Changing a nanobody against an IS110 family transposase

The target is a bacterial IS110 family transposase, or possibly one domain of it: MPMLAEQVDAVIGCDTHRDSHALEMTAPNGVPISQLEIRNDQHGFAEAVSWIAEHAPGPRFVVGLEGTRSYGVGLTRVLLAAGLMVVEVERPRRPARRRGKT

The starting nanobody, numbered sequentially rather than by an antibody scheme: QVQLVESGGGLVQPGGRLRLSCAASGFTLAIFEVQWYRQSPGTERELVAAIEPLLGPADYGDSVKGRFTISRDNAKTTVYLEMNSLKPEDTATYYCSATRKTTEYWGRGTQVTVSS

Structure prediction before any mutation:
């Protein structure tokens, strides 16, 4: 029997940006299951919820999401309202954006 | 551990109302269809109401249409059955079930008794 700590069938990672978000569903062993890119708007959020409901391989999963209070705030709100477990993923520290390239 | 736990049953007079709750733990209830069934001794289990994943829609057995309402609060991982205008014929053990693909979970039931 697995430990009582998290028993999940998938982890969903979400890389958030101003206009869009990239979601990746992975098995607990790290194997990719499905990916989705959505617009950062209500239409995209509904698309994400439907995609999760359709492709989750089992009844337990967690969404790890960047910027829950910034670019990811809209998606976070929709996911929580749908009853999904959301945890915030901290961004790795990065050098200042001094390179300015496109 | 996966659990479905019904609550809210009890003794109520005809014409009364009750609200049943089905609280889920250990799994993501939002992606499951949830059903309420009821059964009286010596009878077969009867589907009372069902609600599709996420936001619905809902469907009802003929004997309860217009009197019962199923709803879900996915953030609280709970599904409700509002029962109004209760009749003695509604007396039964009420069971909550959650289904998705080949997965099926059942609660242990809560008793509703409608009597003077």
């Amino acid at each position: 029997m697995p430990m009582l700590a998290e028993q999940v069938d998938a982890v969903i990672g979400c890389d958030t940006h101003r206009d869009s978000h990239a979601l990746e569903m992975t098995a607990p062993n790290g194997v990719p299951i499905s990916q989705l890119e959505i617009r950062n708007d209500q239409h995209g959020f509904a698309e994400a919820v439907s995609w999760i409901a359709e492709h989750a391989p089992g009844p337990r999963f967690v969404v790890g999401l960047e910027g829950t209070r910034s670019y990811g705030v809209g998606l976070t709100r929709v996911l929580l309202a749908a009853g999904l477990m959301v945890v915030e993923v901290e961004r790795p520290r990065r050098p200042a954006r001094r390179r300015g390239k496109t | 551990q996966v659990q479905l736990v019904e609550s809210g049953g009890g003794l109520v007079q005809p014409g009364g109302r009750l609200r049943l709750s089905c609280a889920a733990s250990g799994f993501t209830l939002a992606i499951f269809e949830v059903q309420w069934y009821r059964q009286s001794p010596g009878t077969e289990r009867e589907l009372v109401a069902a609600i599709e994943p996420l936001l619905g829609p809902a469907d009802y057995g003929d004997s309860v249409k217009g009197r019962f309402t199923i709803s879900r609060d996915n953030a609280k991982t709970t599904v409700y059955l509002e029962m109004n205008s209760l009749k003695p014929e509604d007396t039964a053990t009420y069971y909550c079930s959650a289904t998705r693909k080949t997965t099926e979970y059942w609660g242990r039931g809560t008793q509703v008794t409608v009597s003077s």

All structures and binding outcomes here are computer predictions, not measurements.

What does R100K do in the nanobody's CDR3? The starting design is our first baseline, and the model cannot place it reliably, so Arg100 has no known partners.

Result: the modelled interaction gets weaker. The lysine candidate is also unplaced, leaving no contacts to explain why.

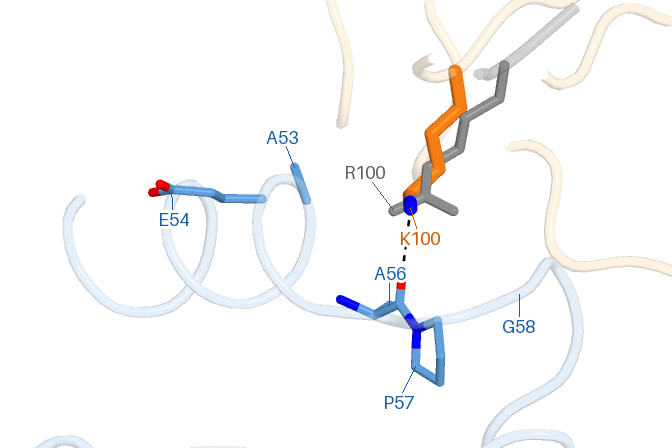
R100K near target Ala53, Glu54 and Ala56, with the old side chain gray, the new one orange and target residues blue. Each close-up shows one of several predicted models, with close polar atoms joined by dashes; the text goes by what most predictions agree on, which may be fewer bonds.

How about F27R, which trades an aromatic ring in CDR1 for a positive charge? Phe27 has no established contacts either.

Result: the candidate scores below the baseline. Its position remains uncertain, so the cause is unclear.

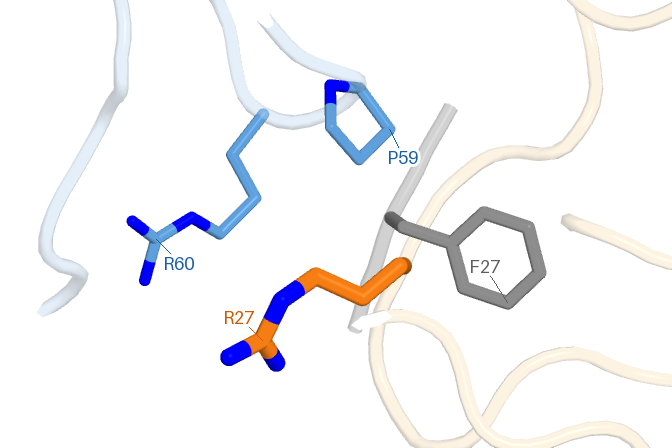
F27R with target Pro59 and Arg60.

Next door, what does T28V do? It replaces the hydroxyl of Thr28, whose partners are also unknown, with a methyl group.

Result: a predicted gain, and a new baseline. The nanobody now has a defined position, with Val28 resting against target Phe61 and forming a backbone-to-backbone hydrogen bond with target Pro59. Valine keeps threonine's shape but is nonpolar, which probably suits the phenyl ring.

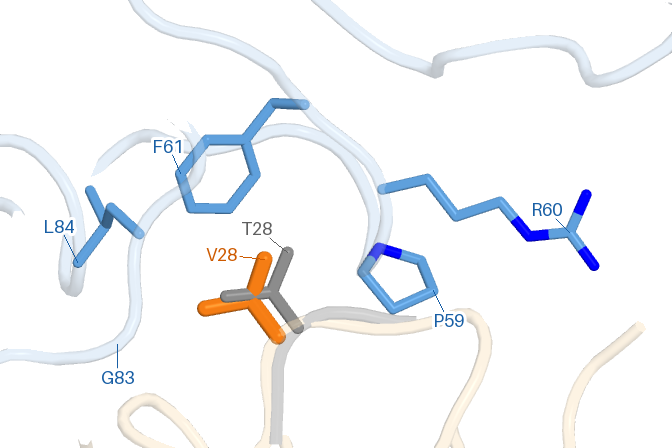
T28V with target Pro59, Phe61 and Leu84.

What happens with F32W? In this baseline, Phe32 of CDR1 lies against target Pro59, and tryptophan offers a larger ring system.

Result: the modelled interaction gets much weaker. The nanobody loses its defined position, perhaps because there is too little room for an indole beside the proline.

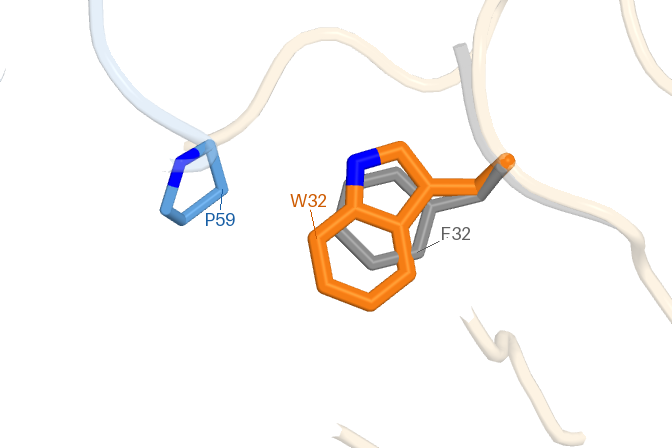
F32W beside target Pro59, with the candidate overlaid on the earlier design's pose.

What does G26S do in CDR1? Gly26 only grazes target Arg60, and serine adds a small polar side chain.

Result: a large predicted loss, with no reliable placement. So slight a contact hardly explains it, but glycine may permit a backbone shape the loop needs.

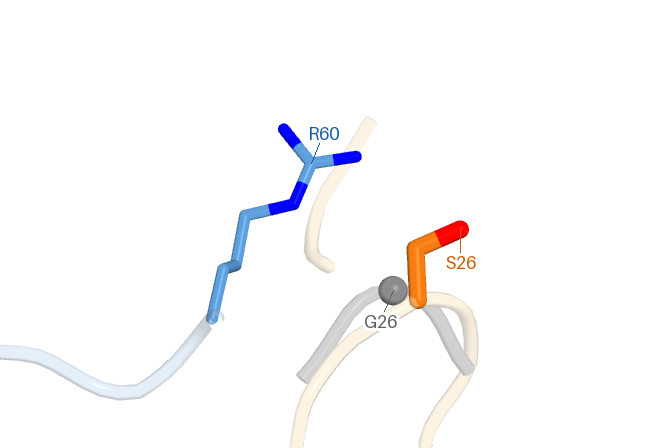
G26S beside target Arg60.

How does V28H+I31W fare? Val28 meets target Pro59 and Phe61, while Ile31, also in CDR1, sits against target Ala53 and Phe61. Both become aromatic.

Result: this candidate is far less likely to bind, by the model, and has no settled position. The rings may crowd target Phe61, though neither change can be blamed individually.

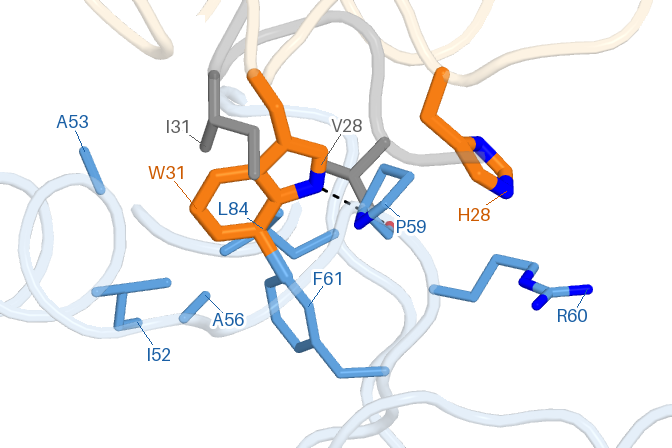
V28H+I31W with target Ala53, Pro59 and Phe61.

And I31H on its own? A polar ring replaces the isoleucine that touches target Ala53 and Phe61.

Result: it scores far below the baseline, and the model no longer finds a convincing complex. Histidine's shape and polarity probably fit this greasy patch poorly.

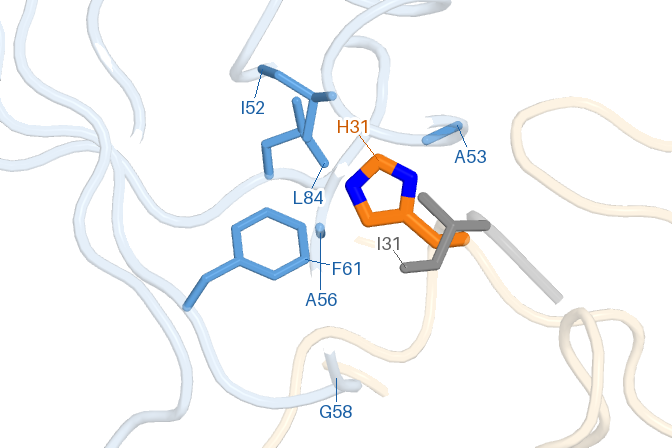
I31H with target Ile52, Ala53 and Phe61.

What does R100F bring? Arg100 now hydrogen-bonds to the backbone of target Ala53 and Ala56, where a helix gives way to a loop, and also leans on Ala56.

Result: a steep predicted loss, leaving the placement uncertain. Helix ends expose carbonyl oxygens that welcome positively charged hydrogen-bond donors, and phenylalanine's side chain cannot serve as one, which is the likely trouble.

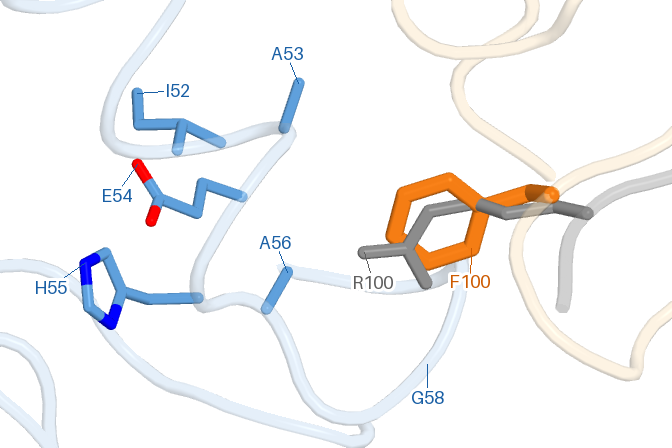
R100F with target Ala53, Glu54 and Ala56.

What about Y105M in CDR3? Tyr105 just brushes target Pro59, and methionine replaces its ring with a flexible chain.

Result: the modelled interaction weakens, and the complex becomes ill-defined. That faint contact offers little explanation, though the tyrosine may help support its own loop.

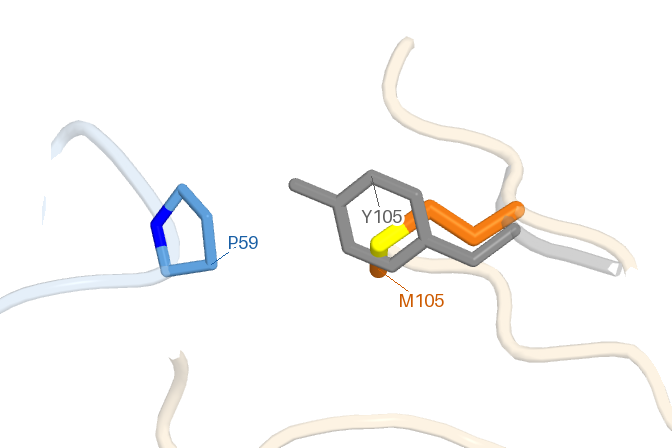
Y105M beside target Pro59.

How does V28I compare? It adds a single carbon to the valine that meets target Pro59 and Phe61.

Result: binding is predicted to be far less likely, and no dependable placement survives. Isoleucine is nonpolar too, so size is the probable issue: extra bulk could push the backbone away from its hydrogen bond with target Pro59.

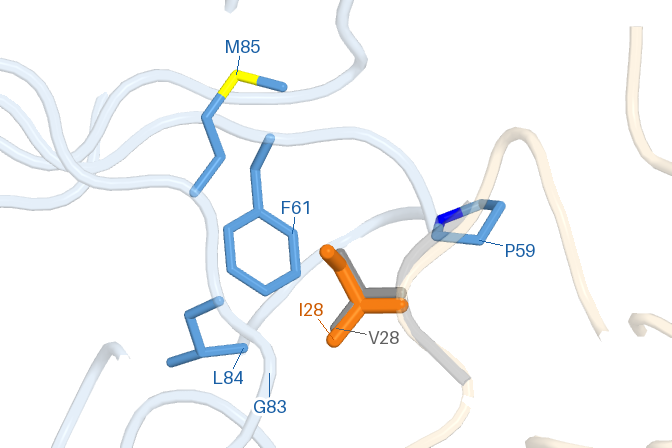
V28I with target Pro59, Phe61 and Leu84.

What does G26A do? The glycine that skims target Arg60 gains just a methyl group.

Result: the candidate scores well below the baseline and cannot be placed with confidence. Alanine and serine fare alike, suggesting that the loop depends on glycine's backbone freedom or its lack of bulk.

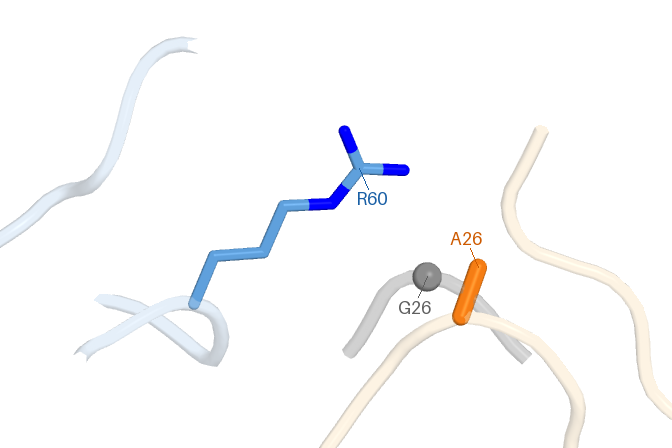
G26A beside target Arg60.

What comes of F27V+V28L? Phe27, which rests on target Pro59, shrinks, while Val28, against target Pro59 and Phe61, grows.

Result: the modelled interaction gets far weaker, with no clear arrangement of the two proteins. Leucine may be too large, as isoleucine seems to be, but losing the ring at 27 could also be responsible.

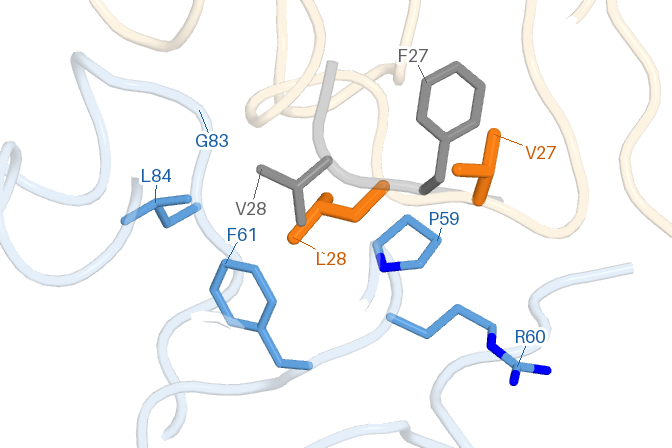
F27V+V28L with target Pro59, Arg60 and Phe61.

In CDR3, what does K101R+T103I do? Lys101 makes only glancing contact with target Glu54 and Ala56, and Thr103 has no consistent partner.

Result: the candidate scores above the baseline and replaces it. Arg101 hydrogen-bonds to the backbone of target Glu54 and Ala56, and Ile103 settles against target Pro59. Arginine's broad donor group plausibly suits the helix end, and isoleucine the nonpolar proline ring, but their contributions cannot be separated.

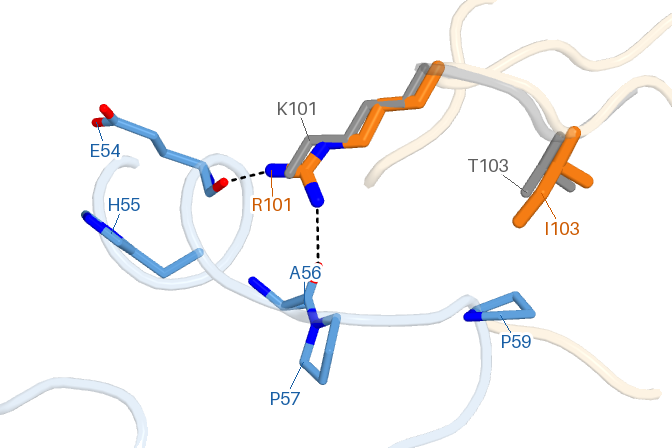
K101R+T103I with target Glu54, Ala56 and Pro59.

What happens with F32M? The ring lying against target Pro59 becomes a slimmer, flexible side chain.

Result: a large predicted gain, making this the baseline. Met32 keeps the contact with target Pro59, which the nanobody's Ile31 and Tyr105 now press against too. Val28 reaches target Leu84, although Arg101 gives up its bond to target Ala56. Given the loss with tryptophan, less bulk here probably lets the surrounding residues close in.

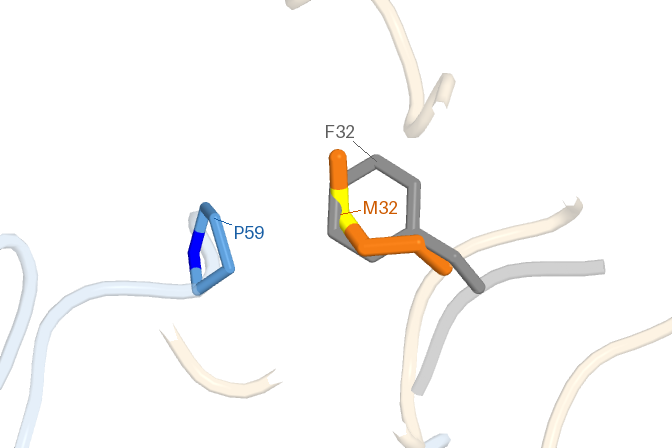
F32M beside target Pro59.

How does P57G+R100K do? The nanobody's Pro57, in CDR2, has no lasting target contact. Arg100 by now hydrogen-bonds to the backbone of target Ala53, Glu54 and Ala56 and lies against target Gly58.

Result: the prediction is essentially unchanged, and the baseline stays. Gly57 finds no steady partner. Lys100 loses the bond to target Glu54 but keeps those to Ala53 and Ala56, and nestles against Ala56 and Gly58. Lysine can apparently do much of arginine's job here, although it scored lower in the starting design and the glycine could mask a cost.

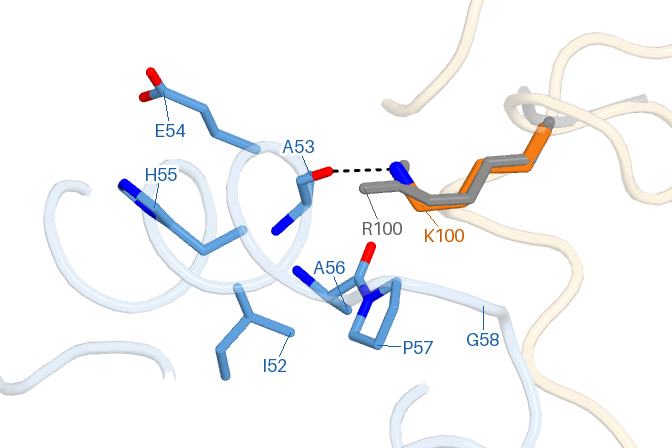
P57G+R100K with target Ala53, Glu54, Ala56 and Gly58.

What does F27Y+I31L do? Phe27, on target Pro59, gains a hydroxyl, while Ile31, touching target Ala53, Pro59 and Phe61, has its branch moved.

Result: the candidate is much less likely to bind, by the model. The nanobody sits differently, with Tyr27 against target Ala46 and Val49, and Leu31 against target Val49, Ile52, Ala53, Ala82 and Leu84. Both leave target Pro59, suggesting that the new contacts do not make up for the old fit. Either change could drive the shift.

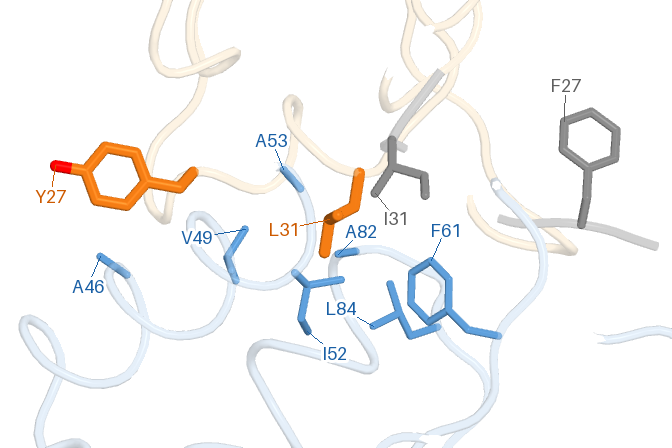
F27Y+I31L with target Ala46, Val49, Ile52 and Ala53.

The best design overall carries T28V+F32M+K101R+T103I. It scores far above the start and has a confidently modelled interface: QVQLVESGGGLVQPGGRLRLSCAASGFVLAIMEVQWYRQSPGTERELVAAIEPLLGPADYGDSVKGRFTISRDNAKTTVYLEMNSLKPEDTATYYCSATRRTIEYWGRGTQVTVSS

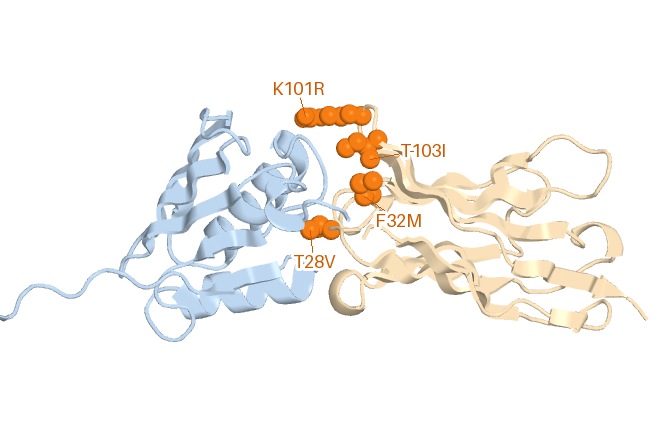
The final complex, with the target pale blue, the nanobody pale orange and side chains that differ from the start as orange spheres.

The predictions favor a close, largely nonpolar fit around target Pro59, supplied by the nanobody's Phe27, Val28, Ile31, Met32, Ile103 and Tyr105. Position 28 does best with compact valine, which touches target Phe61 and Leu84 while its backbone bonds to Pro59. Position 31 favors isoleucine against target Ala53 and Phe61, and position 32 flexible methionine.

At the end of the target's helix, the model prefers positively charged hydrogen-bond donors, with Arg100 and Arg101 addressing the backbone from target Ala53 to Ala56. The nanobody's Leu54 also meets target Val49 and Ala53, and its framework residues Asn74 and Ala75 touch target Ala82 and Ala81, respectively, though these positions go untested.

The predictions argue against replacing the nanobody's Gly26, Phe27 or Tyr105, going larger than valine at 28, putting rings at 31 or 100, and using tryptophan at 32.